A minibinder for a Sulfolobales nucleotidyl transferase domain protein

The surface this binder covers is mostly one helical stretch, rich in leucines and aromatic side chains, with charged residues at its edges and loops alongside. It belongs to a polymerase nucleotidyl transferase domain-containing protein from Sulfolobales. All structures and binding effects here are computed estimates that experiments would have to confirm.

The target sequence is: MRARNVSDAWKRFSLLSDLLELYKNEETQFKEYVSYLCERNYTVILFGSRARGDYKIYSDYDLLVIGEEMPKLPPTDAIELHFVKKEKLEDKIREFNTIVIDAFYEGKVICDKLNIYEDNKRKVLEKIKGLKRVKEGWVRENQH

The starting binder, a helical protein of 64 residues, is: MSVEEIYEKLKEAFGDSVEKIFDAFENGKLTKELIEEVRKKNPDLSDDQVQLRAFKKLVKIYLQ

The two are predicted to dock like this:
């Protein structure tokens, strides 16, 4: 009755191998989901570790999606969807909404069907003038 | 594919953290509670798919 130990080890390796395949499928699902959004009237910005380039295989895909109405939900929990109505975007920048500020600061625009990216990037860069990015968020430079 | 080849691919993907993943699995951290949490949120998935999603969750918890 010793075959169980070998079978259990093989099951653990099989699960890890399946997990690697799951991550490959999530990347495909991400590409399909952003393609779907970009065929519609949205502005889509990838941000977070995947935009910075310091991601891990298990990292989420952080998306800021701007438009008139909430899109259908992502097909995988690996996609972190953040939706902002177009008419609320300027308010979010004024309030220093950290999701919106981070997305415009570090993000990579995937598509800009609303033609709003450049103007709002400029507003964000003005809003963060005199601030620097740290681990905890944004702090004022040289004010002690 | 051999066990050694699978281990090398996992080491490439997870680096030194592969050992933590094996330790978590061996210590029974893939619990019935985690599996049932995933099943409730994903009622259309097969049992094998639920187990895989629960394992994904476990790996993320252990590596973050």
């Amino acid at each position: 009755m010793r075959a169980r130990n070998v079978s259990d080890a093989w099951k653990r390796f099989s699960l890890l191998s399946d997990l690697l395949e799951l991550y490959k499928n999530e990347e495909t699902q991400f590409k399909e989901y952003v393609s779907y959004l970009c065929e519609r009237n949205y502005t889509v910005i990838l941000f977070g570790s995947r935009a910075r380039g310091d991601y891990k295989i298990y990292s989420d895909y952080d998306l800021l999606v701007i438009g008139e109405e909430m899109p259908k939900l992502p097909p995988t929990d690996a996609i972190e969807l953040h939706f902002v109505k177009k008419e609320k975007l300027e308010d979010k920048i004024r309030e220093f909404n950290t999701i919106v500020i981070d997305a415009f600061y570090e993000g990579k625009v995937i598509c800009d069907k609303l033609n709003i990216y450049e103007d709002n990037k400029r507003k964000v860069l003005e809003k963060i003038k005199g601030l620097k990015r740290v681990k905890e968020g944004w702090v004022r430079e040289n004010q002690h | 594919m051999s066990v050694e080849e699978i281990y090398e691919k996992l080491k490439e993907a997870f680096g030194d953290s592969v050992e933590k993943i094996f330790d978590a699995f061996e210590n029974g951290k893939l619990t019935k509670e985690l599996i049932e949490e995933v099943r409730k949120k994903n009622p259309d998935l097969s049992d094998d798919q639920v187990q895989l999603r629960a394992f994904k969750k476990l790996v993320k918890i252990y590596l973050q």

Each design is built on the best one so far, called the baseline, and compared with it.

The first design carries I6Y, in binder helix 1, where Ile6 rests against the target's Trp10. The substitution is predicted to leave the binder no more or less sticky, and it is not kept. Tyr6 retains that contact, touches target Phe13 and hydrogen bonds to its backbone. Added contacts alone need not make a better design.

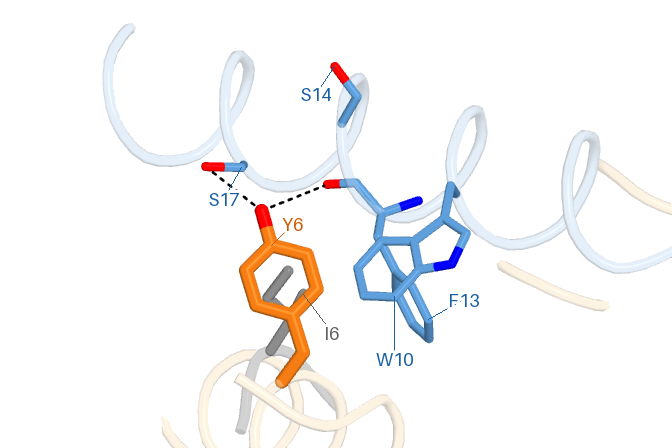
I6Y is shown near target Trp10, Phe13, Ser14 and Ser17, with the old side chain gray, the new one orange and target residues blue. These views use one predicted model apiece and draw its polar contacts as dashes; some don't hold up in repeat predictions, and the text doesn't count them.

L10F replaces a helix 1 leucine that lies against target Leu16 and Leu20. The variant is predicted to bind better and becomes the baseline. Phe10 itself touches only Leu16, but binder Lys9 now reaches target Leu20, binder Glu19 pairs with target Arg12, and binder Phe22 meets target Leu15. Binder Val59 leaves target Leu19. The larger ring may help by changing how the whole binder sits.

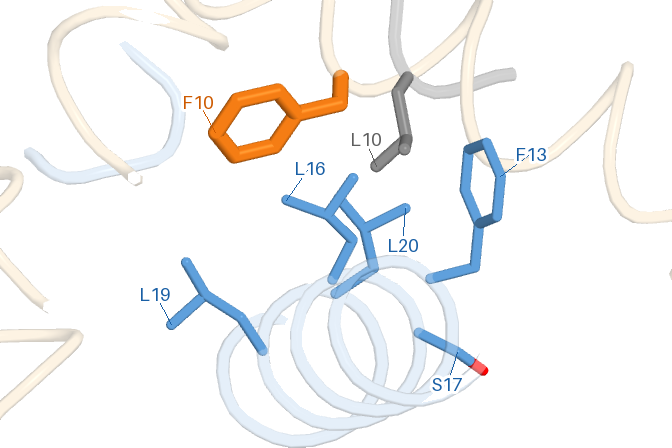
L10F is shown among target Phe13, Leu16, Ser17, Leu19 and Leu20.

I6V/F22L shrinks two side chains. In this baseline, Ile6 touches target Leu16 and Ser17, while Phe22, in helix 2, covers target Arg12, Leu15 and Leu16. Were the binder to take on both, the expected result would be weaker binding, so neither is kept. Val6 shifts to target Phe13, Leu22 only grazes Leu16, and binder Glu19 and Asp23 lose their salt bridges to Arg12. This design cannot separate the two effects.

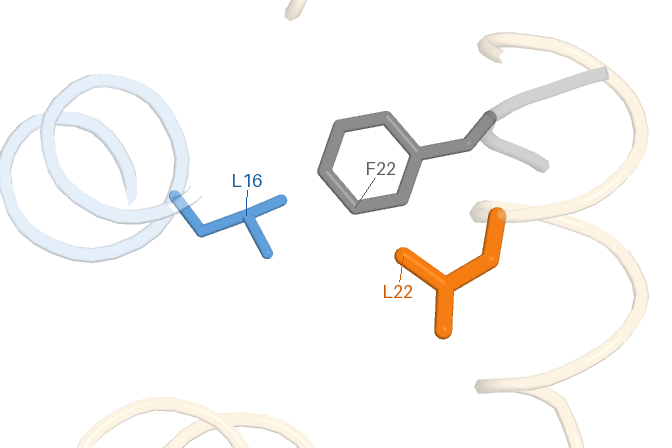
F22L is shown beside target Leu16, with the old binder laid onto the new pose.

F22L alone removes the same ring from target Arg12, Leu15 and Leu16. Predicted affinity goes down, and the baseline stays. The new leucine still reaches Arg12 and Leu16 but misses Leu15. A broad, flat ring probably spans this patch better than a branched side chain.

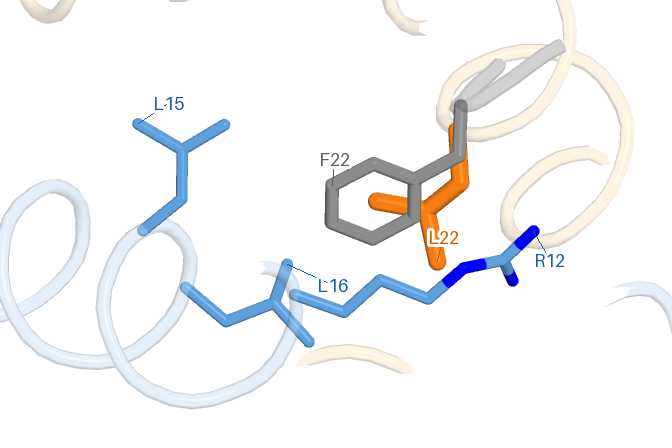
F22L is shown with target Arg12, Leu15 and Leu16.

L63I alters a helix 4 leucine that leans on Tyr58 in a target loop. It renders the modelled binder less sticky and is dropped. Ile63 still meets Tyr58, yet the distant salt bridges from binder Glu19 and Asp23 to target Arg12 disappear. Branching nearer the backbone may disturb the helix or its placement, though the local contact offers no explanation.

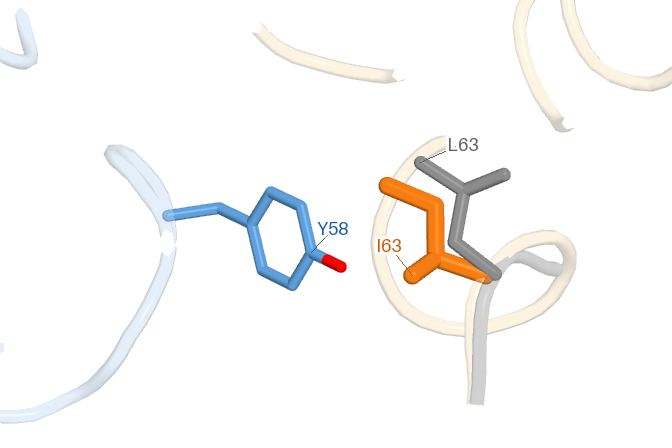
L63I is shown beside target Tyr58.

I6V alone trims a methyl group from the side chain touching target Leu16 and Ser17. This variant is predicted to bind about equally and is not adopted. Val6 meets target Phe13 and Leu16, and binder Tyr7 also reaches Leu16. This points to F22L as the harmful half of the earlier pair.

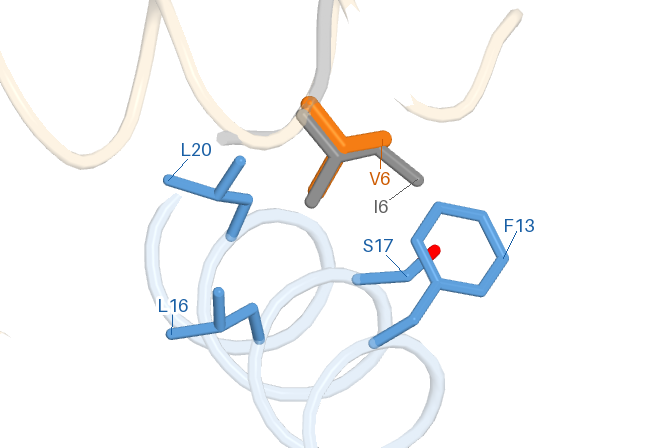
I6V is shown with target Phe13, Leu16, Ser17 and Leu20.

L52E/K60T changes helix 4, where Leu52 nestles against target Asp18, Leu19 and Leu22, and Lys60 forms a salt bridge with target Asp60. Were the binder to take on this pair, the predicted result would be a large loss of binding, so it is discarded. No reliable bound arrangement emerges. Putting a negative charge beside leucines and an aspartate could be costly, as could removing the salt bridge.

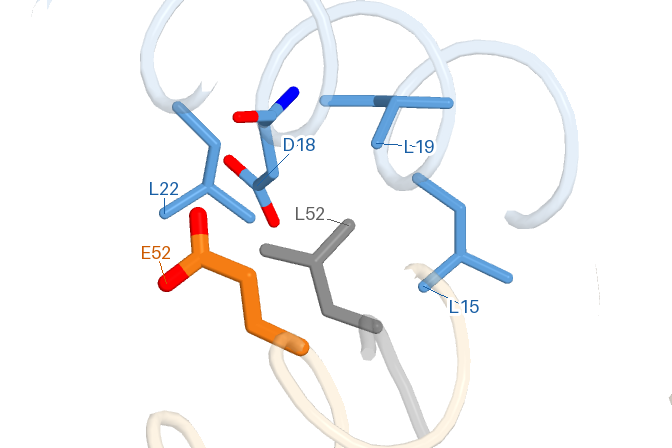
L52E is shown with target Leu15, Asp18, Leu19 and Leu22.

K20P replaces a helix 2 lysine that has no lasting contact with the target. Computed affinity stays flat, and the lysine remains. Pro20 makes no lasting contact either, although binder Tyr7 gains one with target Leu16. Proline often disrupts helices but appears tolerated in this design.

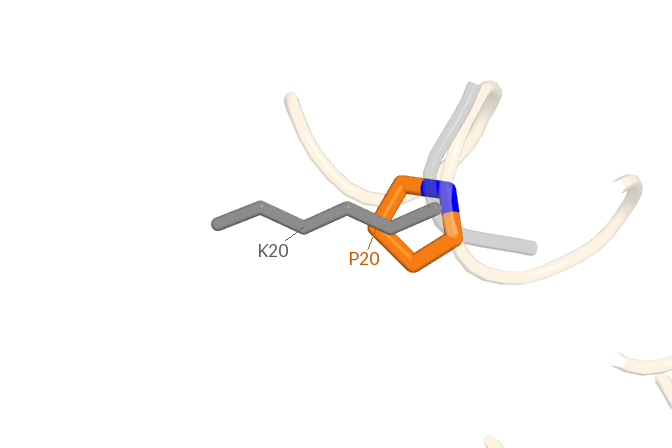
K20P is shown with no target residue close enough to draw.

F22E puts an acid in place of the ring covering target Arg12, Leu15 and Leu16. It makes the binder less sticky in the prediction and is not kept. Glu22 touches only Arg12, without forming a salt bridge, and binder Glu19 and Asp23 lose theirs. A complementary charge seems a poor exchange for nonpolar coverage.

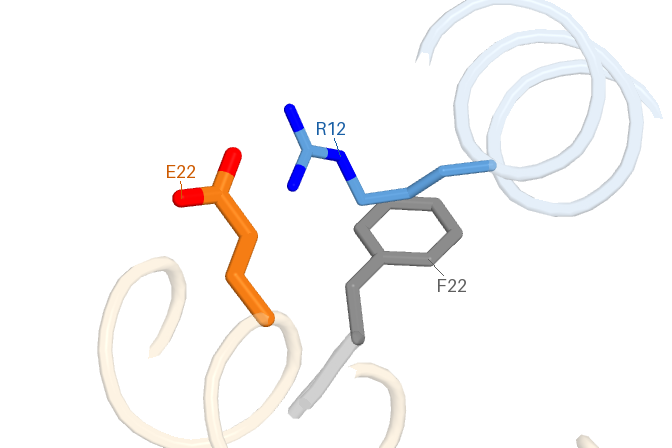
F22E is shown beside target Arg12, with the old binder laid onto the new pose.

F22A/D23K removes that same ring and reverses the charge of Asp23, which pairs with target Arg12. The variant is expected to bind worse, leaving the baseline unchanged. Ala22 touches only Arg12, and Lys23 finds no steady partner. Lost packing and lost charge pairing are both possible causes.

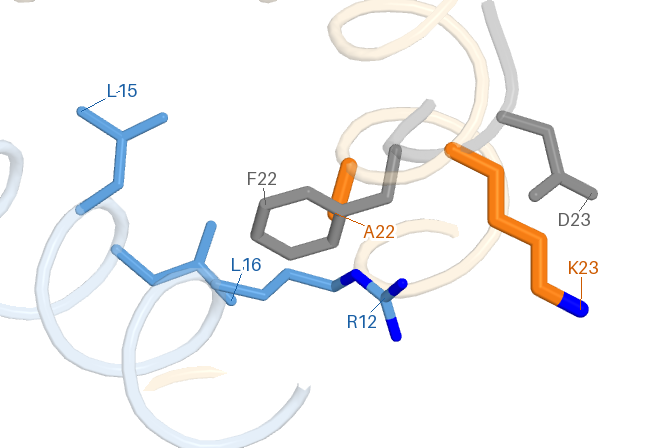
F22A/D23K is shown with target Arg12, Leu15 and Leu16.

E26D/K56R preserves both charges. Binder Glu26 pairs with target Arg12, while binder Lys56 lies along target Leu19, Leu22 and Tyr23 and bridges to target Glu26 and Asp77. Taking on both substitutions would weaken predicted binding, so they are set aside. Asp26 pairs with target Arg2 as well as Arg12. Arg56 keeps the bridge to target Glu26 and hydrogen bonds to the backbone of target Tyr58, but loses Leu19 and Asp77. Shape apparently matters as well as charge, though either substitution could be responsible.

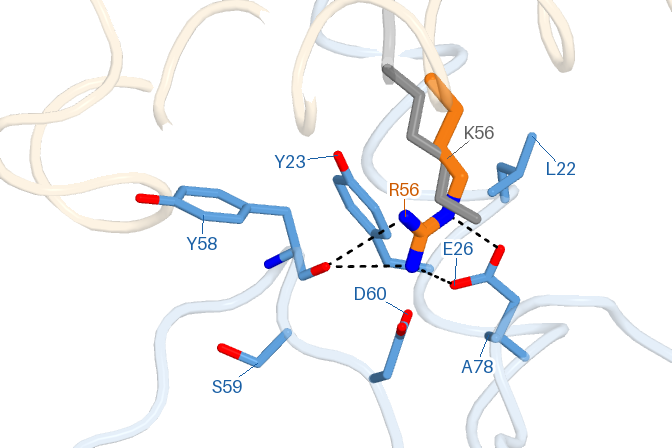
K56R is shown with target residues including Leu22, Tyr23, Glu26 and Tyr58.

F22H/K56I replaces both the ring over target Arg12, Leu15 and Leu16 and the lysine bridging target Glu26 and Asp77. Predicted affinity falls sharply, and the baseline stands. The binder cannot be placed with confidence. Histidine is smaller and more polar than phenylalanine, and isoleucine cannot form salt bridges, so both sites may suffer.

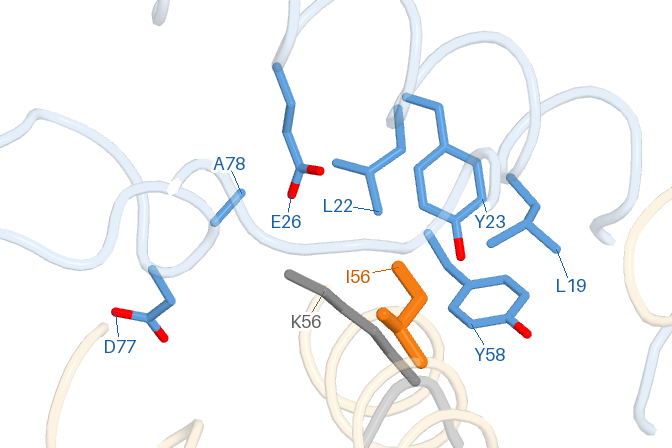
K56I is shown with target residues including Leu19, Leu22, Glu26 and Asp77.

K56P/L63D changes that bridging lysine along with the leucine on target Tyr58. The pair renders the modelled binder far less sticky and is rejected. Again there is no dependable pose to inspect. Proline removes the charge and may distort helix 4, while aspartate is probably a poor partner for an aromatic ring.

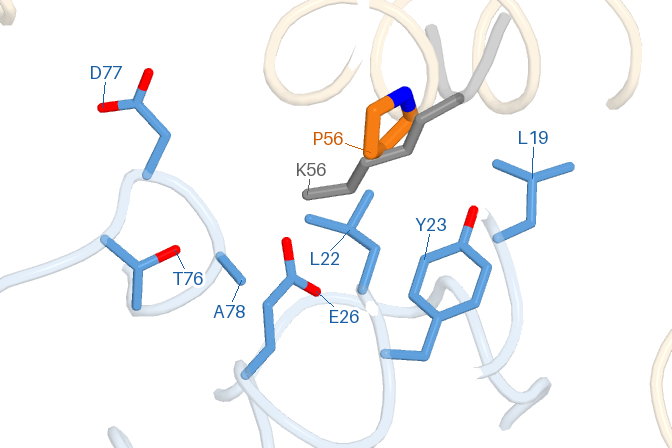
K56P is shown with target residues including Leu19, Tyr23, Glu26 and Asp77.

F22A alone leaves a methyl group where the ring covers target Arg12, Leu15 and Leu16. This variant is predicted to bind far worse and is dropped. Ala22 merely brushes Arg12, and binder Glu19 loses its salt bridge there. Lost nonpolar coverage is again the likely cause, though the contacts do not clearly explain why F22A/D23K suffers less.

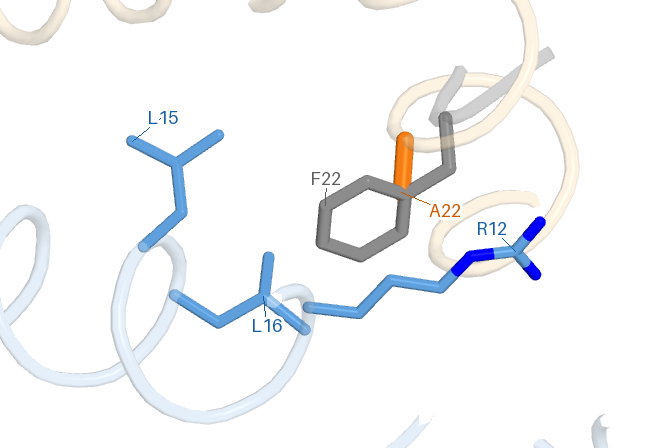
F22A is shown with target Arg12, Leu15 and Leu16.

K57E reverses the charge of a helix 4 lysine paired with target Asp77. Were the binder to adopt it, the computed result would be weaker binding, so Lys57 stays. Glu57 has no steady target contact, probably because an attraction has become a repulsion between two acids.

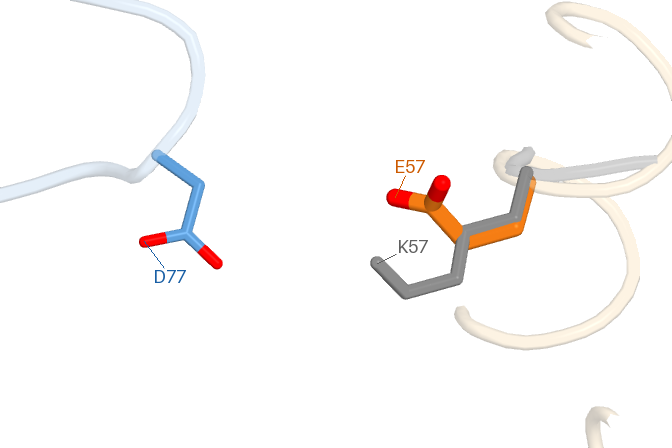
K57E is shown beside target Asp77.

I6V/V18L shortens Ile6, which touches target Leu16 and Ser17, and lengthens Val18, a helix 2 residue that only skims Leu16. Predicted affinity goes up, and this design becomes the baseline. Leu18 now sits against target Leu16, Val6 meets target Phe13 and Leu16, and binder Phe10 gains target Leu19, although binder Phe22 loses target Leu15. Since I6V alone makes little difference, the gain probably comes from leucine's longer reach, perhaps helped by the smaller valine.

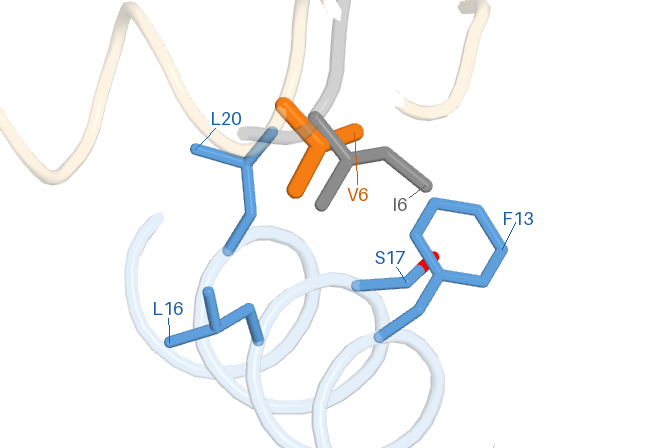
I6V is shown with target Phe13, Leu16, Ser17 and Leu20.

Q51R replaces a helix 4 glutamine that makes no steady target contact. It leaves the binder's predicted stickiness about the same and is not kept. Arg51 also finds no partner, so its charge presumably adds little.

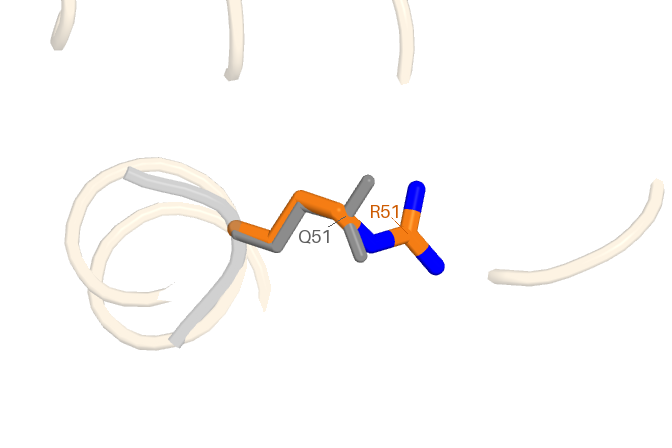
Q51R is shown with no target residue close enough to draw.

V3P changes a helix 1 valine resting on target Phe13. The variant is expected to bind about equally, and the valine stays. Pro3 keeps the same contact, and its place at the start of a helix probably makes it easy to accommodate.

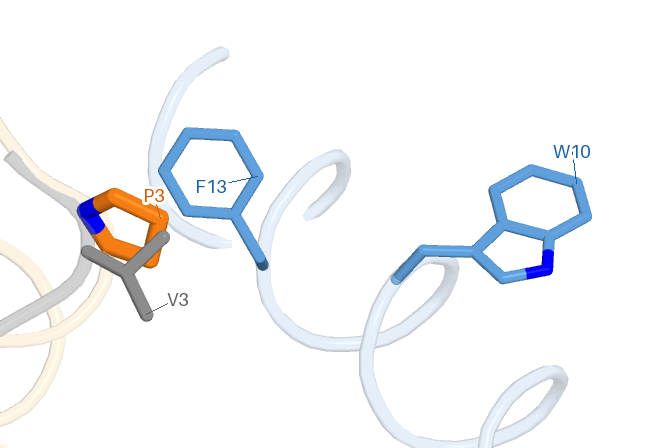
V3P is shown near target Trp10 and Phe13.

K20P returns on the baseline that now includes I6V/V18L, where Lys20 still lacks a steady target contact. Were the binder to take it on here, the predicted result would be weaker binding, so it is left out. Pro20 makes no steady contact, and the contacts do not explain the decline. The altered packing may tolerate a helix 2 proline less well, a reminder that neutrality can depend on the surrounding sequence.

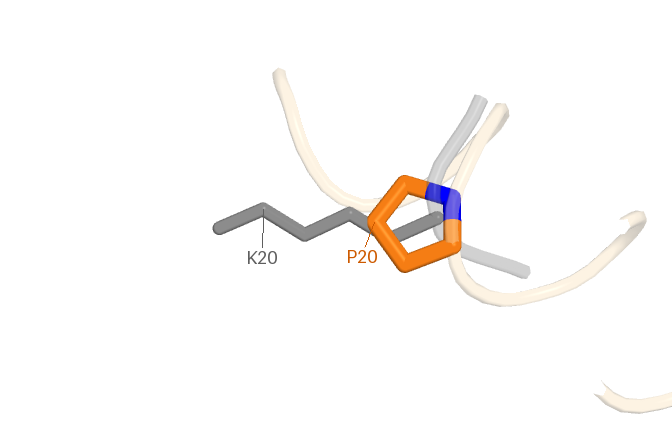
K20P is shown with no target residue near enough to appear.

The best design overall carries I6V/L10F/V18L. It is predicted to bind far better than the start, with a confidently modelled interface.

Its sequence is: MSVEEVYEKFKEAFGDSLEKIFDAFENGKLTKELIEEVRKKNPDLSDDQVQLRAFKKLVKIYLQ

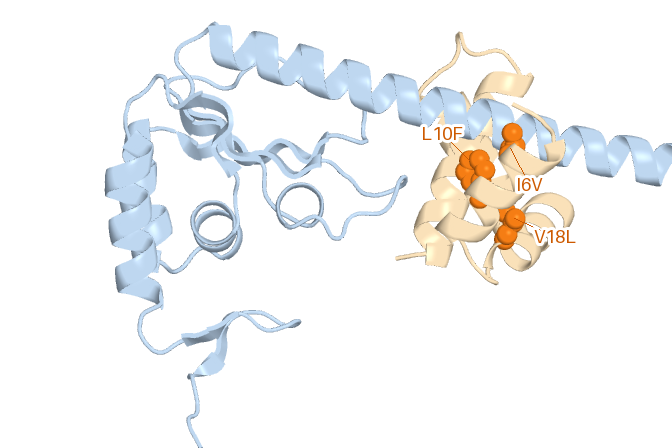
The final complex is shown with the target pale blue, the binder pale orange and the I6V/L10F/V18L side chains as orange spheres.

Against this target, the predictions favor nonpolar side chains that closely cover its Leu15, Leu16, Leu19 and Leu20. Binder Phe10, Leu18, Phe22 and Phe55 converge on target Leu16, with Val6 and Tyr7 alongside. Phenylalanine is preferred to leucine at binder position 10 and to every alternative tried at 22, while positions 3 and 6 are more forgiving. The favored designs also keep binder Leu52 against target Leu19 and Leu22, and binder Leu63 against target Tyr58.

Around that center, the predictions favor complementary charges: binder Glu19, Asp23 and Glu26 around target Arg12, and binder Lys56, Lys57 and Lys60 toward the target's Glu26, Asp77 and Asp60. They argue against shrinking or charging the binder's nonpolar contacts, placing acids opposite the target's acids, and assuming that a conservative substitution or a proline within a helix comes without cost.